# Mutating a minibinder against SdhE

The target is FAD assembly factor SdhE from a Magnetococcales bacterium, possibly just one domain of it: MTDILKKEIQFRGQRRGIKELDMIMGRFIENELNHLNEDELTALRNILLESDLDLLAYFQNEKPLPPHLNADLFIKIKKNYHPSI

The starting design is a 94-residue minibinder: SGANRREIERIKEEVKNNRLSEAELMAYIDRVERLIRGMTELSPEQKATYLELLNMLRVGEGILSVQELKDGLIQLLDIIIAALEKAEREAAAQ

Backbone model:
């Protein structure tokens, strides 16, 4: 996987239009992007393709995570945003 | 031949080195869109991706500051330049 995919992920994650999502995705990208393998990068791009309303609903447990989205990666994103006190 | 890459690089330098109004930035976005649509070096999937990213900037008009739009456009031009450089390397390797 090329650096082009990482740059696209950064671009999409920084420009959600909802400040909470910008913070959630931007923090995960800042902390973890360079530690993801190719499959995880593809899975992250797929999560970023979801609408802002759907993503918020998934993070707030108002909708179940659909099977096409990588659940392990989604959990990592949630943990990175809400680290243990 | 690299003509499209050099044109995108020229646009990047113009955007980077000039004080631009929001309207002028939108004109650059429109010019980049026209260039992408005419490129033969990029796959249909790549074109669709870059046009989508350009549209994210276009719909940011009035929401993003002029500096945020400028920075976003420069980032997107770097993505396109990298893709064109890769296409040129692959063509030269045949």
């Amino acid at each position: 996987m090329t650096d082009i995919l990482k740059k696209e992920i950064q671009f999409r994650g920084q420009r959600r239009g909802i400040k909470e999502l910008d913070m959630i995705m931007g923090r995960f990208i800042e902390n973890e992007l360079n530690h993801l393998n190719e499959d995880e990068l593809t899975a992250l791009r797929n999560i970023l393709l979801e609408s802002d309303l759907d993503l918020l609903a998934y993070f707030q447990n108002e909708k179940p995570l659909p099977p096409h989205l990588n659940a392990d990666l989604f959990i990592k994103i949630k943990k990175n945003y809400h680290p243990s006190i | 031949s690299g003509a499209n890459r050099r044109e995108i690089e020229r646009i990047k330098e113009e955007v980077k080195n000039n004080r631009l109004s929001e309207a002028e930035l939108m004109a650059y976005i429109d010019r980049v869109e026209r260039l992408i649509r005419g490129m033969t070096e990029l796959s249909p999937e790549q074109k669709a991706t870059y046009l989508e990213l350009l549209n994210m900037l276009r719909v940011g008009e009035g929401i993003l500051s002029v500096q945020e739009l400028k920075d976003g456009l420069i980032q997107l031009l770097d993505i396109i330049i990298a893709a064109l450089e890769k296409a040129e390397r692959e063509a030269a390797a045949q």

The site centers on a target helix bearing Ile4, Lys7, Phe11 and Arg12, with Arg15 in the following loop. The binder meets it with helix 3 (Glu52, Leu53, Met56, Leu57) and helix 4 (Gln75, Leu76, Ile79, Ala82). All structures and binding outcomes here are computed, not measured. Each variant mutates the running best, initially the starting design, and is compared with it.

Variant 1. Binder Gln75 rests on target Phe11 and hydrogen-bonds to Arg15, while binder Ala82 touches target Ile4. If I introduce Gln75Ser/Ala82Trp, does predicted binding go down? Result: Yes, it drops sharply. No reliable bound structure emerges. Serine may be too short to reach Arg15, or tryptophan too bulky; this variant alone cannot separate them.

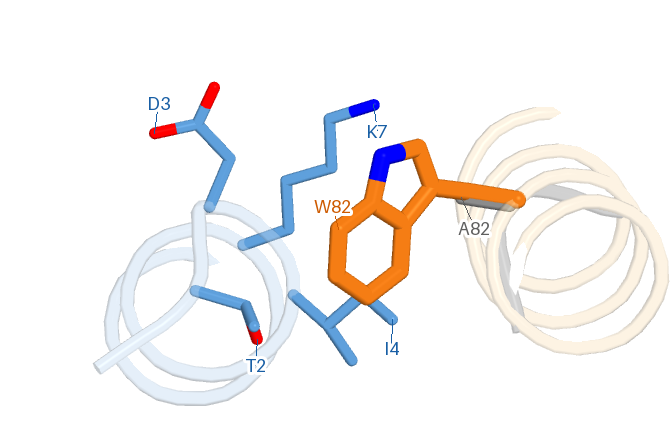
Ala82Trp overlaid on the earlier pose, with the old side chain gray, the new one orange, and target Thr2, Asp3, Ile4 and Lys7 blue. Here and below, any dashes link polar atoms that lie close in one sampled model; the text goes by what most predictions agree on, which may be fewer bonds.

Variant 2. Binder Leu53, Met56 and Leu57 all lie against target Phe11, with Leu53 also reaching target Arg12. In which direction does Leu53Tyr/Met56Trp/Leu57Tyr shift predicted affinity? Result: Steeply downward. The binder's placement becomes uncertain, plausibly because three large rings overcrowd the space around Phe11.

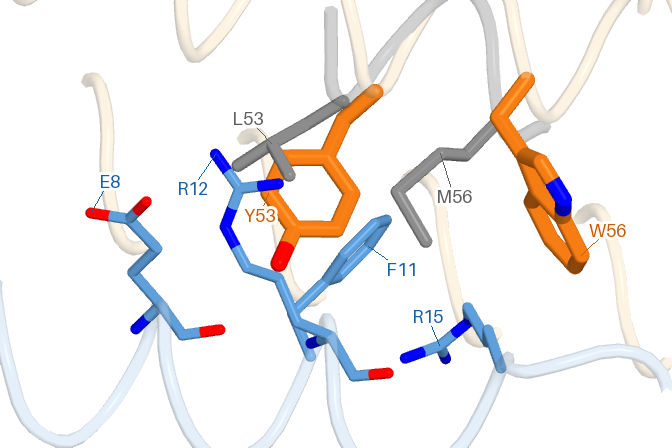
Met56Trp and Leu53Tyr overlaid on the earlier pose, beside target Glu8, Phe11, Arg12 and Arg15.

Variant 3. Binder Leu76 meets target Phe11 from helix 4. Does Leu76Glu leave predicted binding unchanged? Result: No, it falls a long way. There is no convincing complex, probably because burying a carboxylate against a phenyl ring strips away its water without offering a partner.

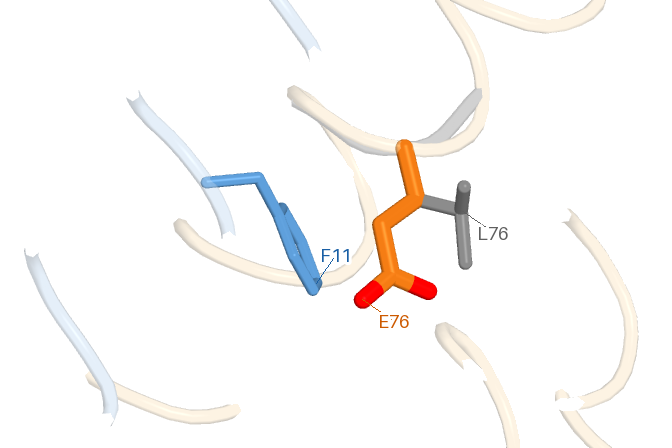
Leu76Glu overlaid on the earlier pose, beside target Phe11.

Variant 4. Binder Leu53 sits against target Phe11 and Arg12. Is the Leu53Asn variant expected to gain or lose affinity? Result: It is expected to lose a great deal. Its docking is unresolved. Asparagine is near leucine in size but polar, suggesting that this position needs a hydrophobic surface.

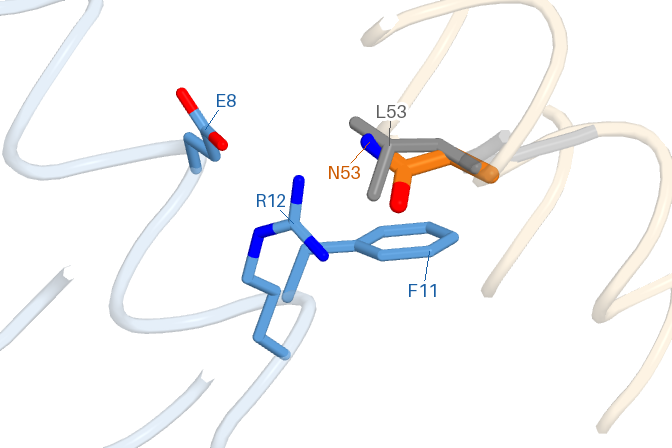
Leu53Asn overlaid on the earlier pose, beside target Glu8, Phe11 and Arg12.

Variant 5. On binder helix 3, Tyr50 grazes target Ile4. On helix 4, Gly72 skims target Phe11 and Arg15, and Ala82 contacts target Ile4. Does Tyr50Val/Gly72Asp/Ala82Asn hurt or help predicted binding? Result: It hurts badly. No dependable arrangement is found. Aspartate may crowd Phe11, or losing tyrosine may loosen the binder's fold, but no single mutation can be blamed.

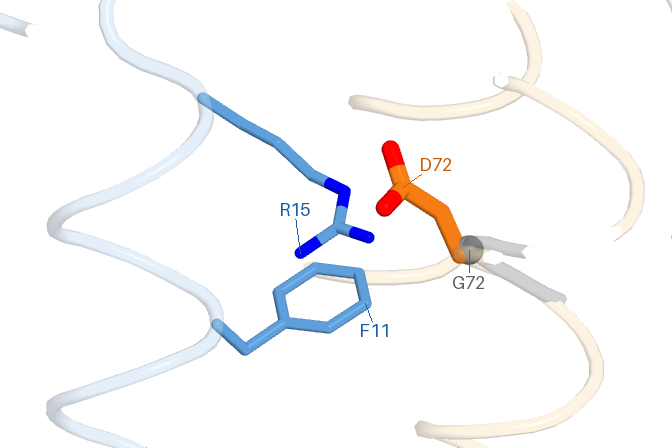
Gly72Asp overlaid on the earlier pose, beside target Phe11 and Arg15.

Variant 6. Binder Ala82 offers target Ile4 just a methyl group. If I introduce Ala82Asp, does predicted binding go down? Result: No, it rises greatly, and this becomes the running best. Asp82 keeps the Ile4 contact and forms a salt bridge with target Lys7, while binder Lys86 settles against Ile4. The charge pair probably drives the gain.

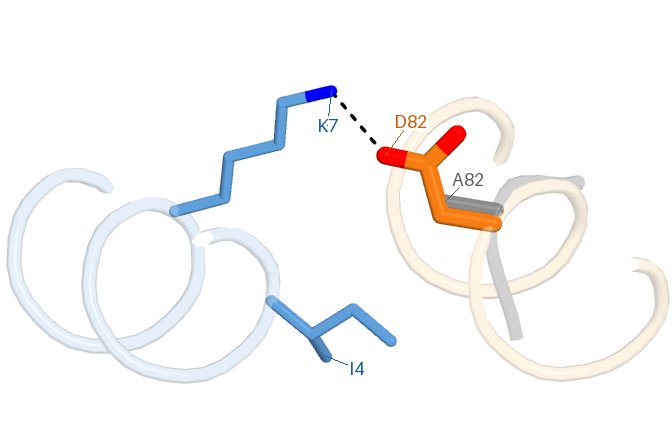
Ala82Asp with target Ile4 and Lys7.

Variant 7. Back on helix 3, binder Leu53 covers target Phe11 and Arg12. Which way does Leu53Gly move predicted affinity? Result: Far downward. The binder has no well-defined seat on the target. Removing the side chain likely leaves a cavity, and glycine also tends to destabilize helices.

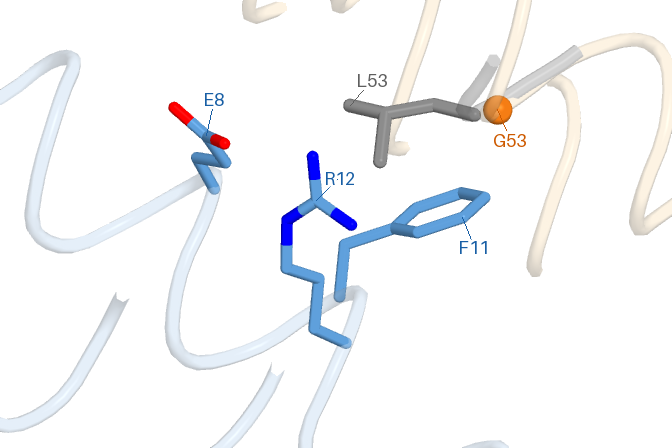
Leu53Gly overlaid on the earlier pose, beside target Glu8, Phe11 and Arg12.

Variant 8. Binder Leu53 contacts target Phe11 and Arg12, and binder Ile79 contacts target Lys7. Binder Gln75 touches Phe11 and hydrogen-bonds to target Gln14 and Arg15. Does Leu53Tyr/Gln75Tyr/Ile79Leu leave predicted binding unchanged? Result: No, it declines severely. Without a trustworthy complex, the cause is a guess: the tyrosines may crowd Phe11, and glutamine's hydrogen bonds may be missed.

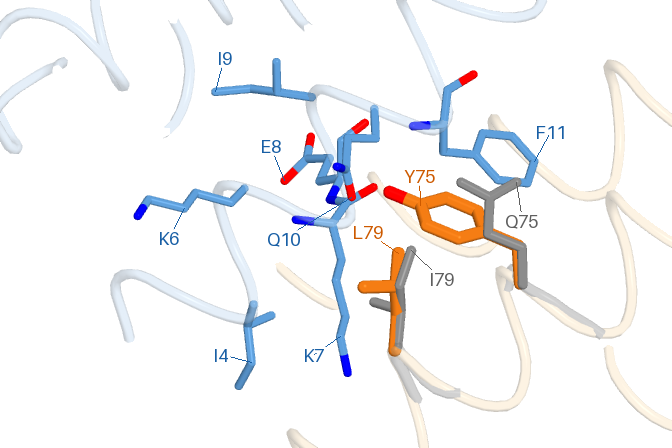
Gln75Tyr and Ile79Leu overlaid on the earlier pose, with target residues including Lys7, Gln10 and Phe11.

Variant 9. Binder Leu53 presses on target Phe11 and Arg12, whereas binder Gly72 only brushes target Phe11 and Arg15. Should we expect Leu53Lys/Gly72Trp to gain or lose affinity? Result: A large loss is predicted. No clear binding mode appears. Lysine could be repelled by Arg12, and tryptophan may not fit where glycine does.

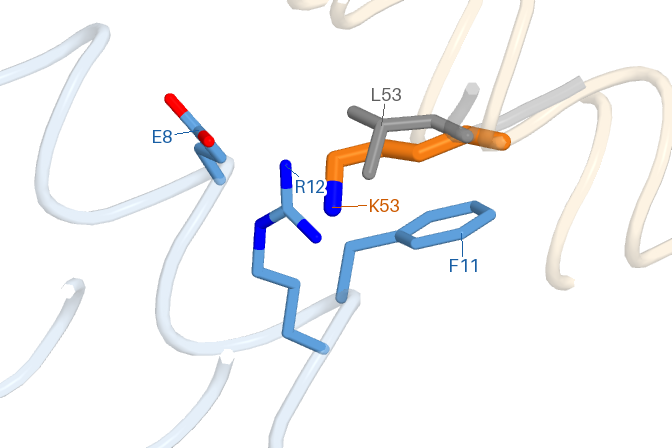
Leu53Lys overlaid on the earlier pose, beside target Glu8, Phe11 and Arg12.

Variant 10. Binder Asp82 touches target Ile4 and pairs with Lys7. Does Asp82Trp hurt or help modelled binding? Result: It hurts. Tryptophan spreads over target Asp3, Ile4 and Lys7, but the salt bridge disappears and binder Lys86 leaves Ile4. Charge pairing seems worth more here than extra surface. This design still docks and differs from variant 1 only in keeping Gln75, which implicates Gln75Ser in that earlier loss.

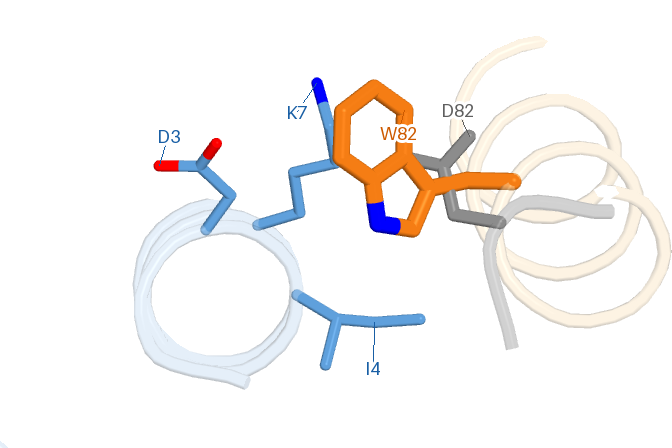
Asp82Trp with target Asp3, Ile4 and Lys7.

Variant 11. Binder Glu33, on helix 2, has no lasting target contact; Leu53 meets target Phe11 and Arg12, and Ile79 meets target Lys7. If I introduce Glu33Asp/Leu53Met/Ile79Val, does predicted binding go down? Result: Yes, it drops. Asp33 remains without a partner and Val79 keeps Lys7, while Met53 retains Phe11 but trades Arg12 for target Glu8. A less snug fit is plausible, though the mutations' effects cannot be separated.

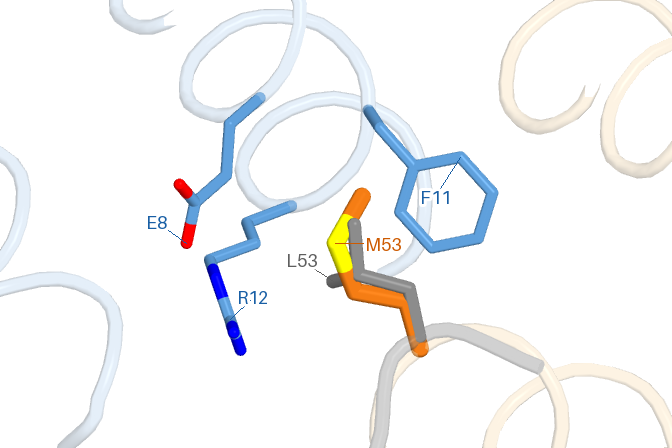
Leu53Met with target Glu8, Phe11 and Arg12.

Variant 12. Binder Ile79 leans on target Lys7. In which direction does Ile79Arg shift computed affinity? Result: Sharply downward. The binder can no longer be placed with confidence. Arginine probably disrupts nonpolar packing while bringing a positive charge close to the lysine's own.

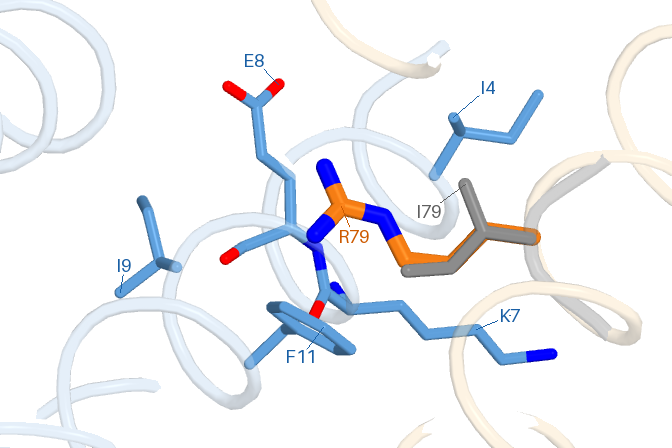
Ile79Arg overlaid on the earlier pose, with target residues including Ile4, Lys7, Glu8 and Phe11.

Variant 13. Binder Glu52 forms a salt bridge with target Arg12. Leu64, in a binder loop, has no steady partner, and Lys86, on helix 4, touches target Met1 and Ile4. Does Glu52Asp/Leu64Arg/Lys86Glu leave predicted binding unchanged? Result: No, it goes up, and all three mutations join Ala82Asp in the running best. Binder Asp52 keeps the Arg12 bridge. Arg64 pairs with target Asp22 and hydrogen-bonds to the backbone of target Arg16, while Glu86 hydrogen-bonds to the Met1 backbone. Binder Ile79 also reaches target Phe11, although binder Glu61 now lies near the like-charged target Asp52. The loop's new bonds may explain the gain, but no mutation is tested alone.

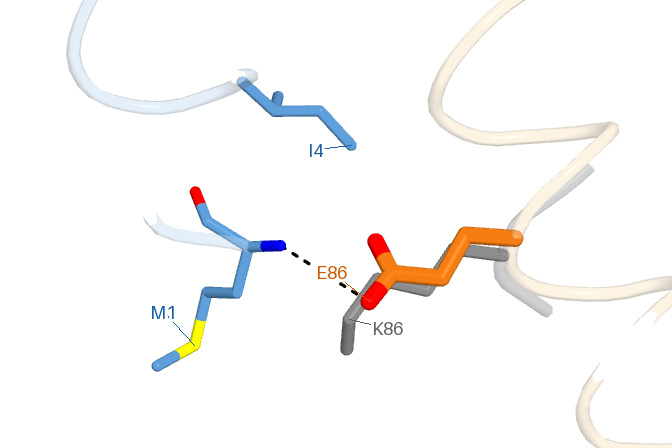
Lys86Glu with target Met1 and Ile4.

Variant 14. Binder Gly72 makes only glancing contact with target Phe11 and Arg15. Is Gly72Tyr expected to gain or lose affinity? Result: It is expected to lose heavily. Tyr72 and binder Ile63 now lie against Arg15, and binder Glu86 against target Met1. However, binder Met56 leaves Phe11, Gln75 loses its hydrogen bond to Arg15, and Arg64 loses its bond to the target Arg16 backbone. The ring appears to act as a wedge, displacing more useful contacts.

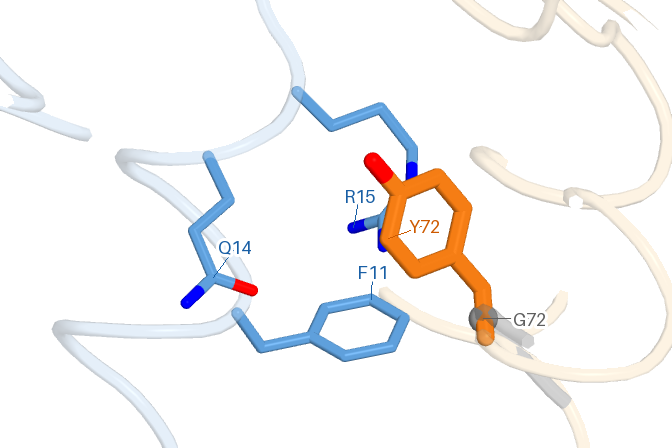
Gly72Tyr with target Phe11, Gln14 and Arg15.

Variant 15. Binder Arg64 holds target Asp22 and the Arg16 backbone, while binder Ile79 spans target Lys7 and Phe11. Does Arg64Lys/Ile79Phe hurt or help predicted binding? Result: It hurts greatly. Lys64 keeps the backbone bond but not the salt bridge, and Phe79 keeps both partners. Binder Gln46, Thr49 and Tyr50 meet target Ile4 as Asp82 leaves it. Thr49 loses a hydrogen bond to target Arg45, and binder Glu61 parts from target Asp52. The lost bridge, a tilt caused by the larger ring, or both could be responsible.

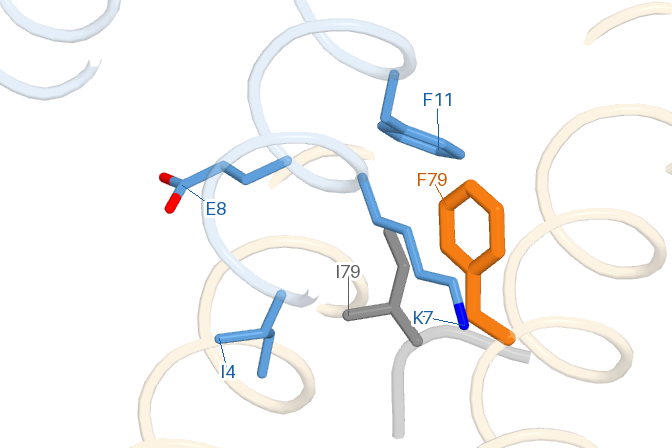
Ile79Phe with target Ile4, Lys7, Glu8 and Phe11.

Variant 16. Glu61, in the binder loop, sits near target Asp52, and binder Glu86 hydrogen-bonds to the backbone of target Met1. If I introduce Glu61Lys/Glu86Leu, does predicted binding go down? Result: No, it goes up, and both mutations are kept. Lys61 forms a salt bridge with target Asp52 and lies along target Arg16 despite their like charges. Leu86 nestles against Met1, while binder Arg64 gives up its Arg16 backbone bond. Turning repulsion into attraction probably helps, though leucine's packing may share the credit.

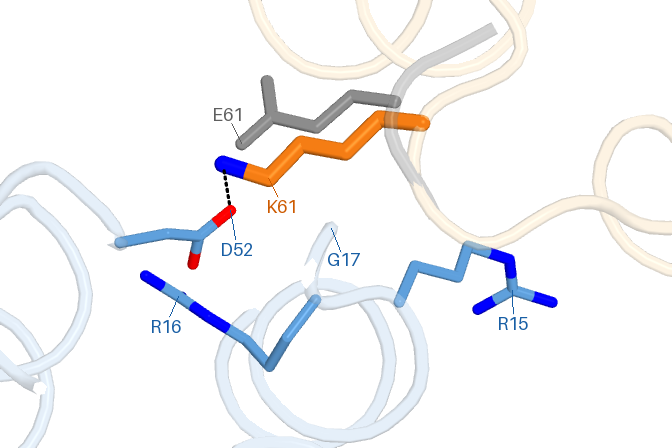
Glu61Lys with target Arg15, Arg16, Gly17 and Asp52.

The overall best design carries Glu52Asp/Glu61Lys/Leu64Arg/Ala82Asp/Lys86Leu. Its interface is confidently modelled, and it is predicted to bind far better than the starting design.

Its sequence is: SGANRREIERIKEEVKNNRLSEAELMAYIDRVERLIRGMTELSPEQKATYLDLLNMLRVGKGIRSVQELKDGLIQLLDIIIDALELAEREAAAQ

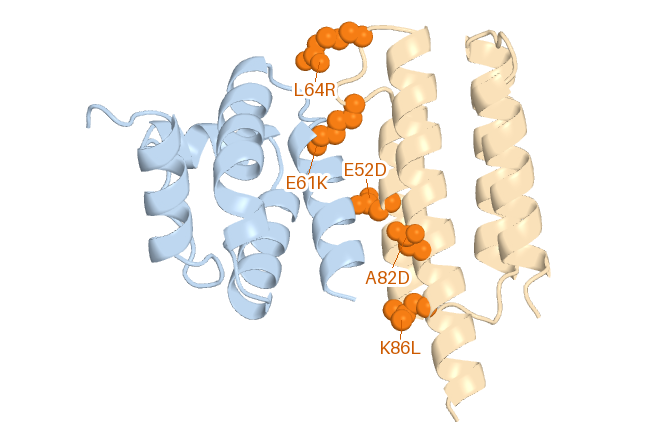
The whole final complex, with the target pale blue, the binder pale orange and side chains that differ from the start as orange spheres.

What does SdhE want from a binder? The predictions favor a close-fitting, nonaromatic hydrophobic cradle for target Phe11, built from binder Leu53, Met56, Leu57, Leu76 and Ile79. Beside it, they favor glutamine at 75, which hydrogen-bonds to target Gln14 and Arg15, and glycine at 72, where room appears scarce.

Around that center, they favor complementary charges. The clearest case is binder Asp82 with target Lys7, the only gain traced to a single mutation. Binder Asp52, Lys61 and Arg64 likewise pair with target Arg12, Asp52 and Asp22, respectively. Binder Thr49 adds a hydrogen bond to target Arg45, and Leu86 gives target Met1 a nonpolar neighbor.

The predictions argue against putting charge at binder positions 76 or 79, making 53 polar or removing its side chain, and adding aromatic bulk at 72 or 82. Every variant that adds rings around Phe11 also fares much worse, although most carry several mutations. On this target, new contacts seem to pay off when they leave the central packing intact.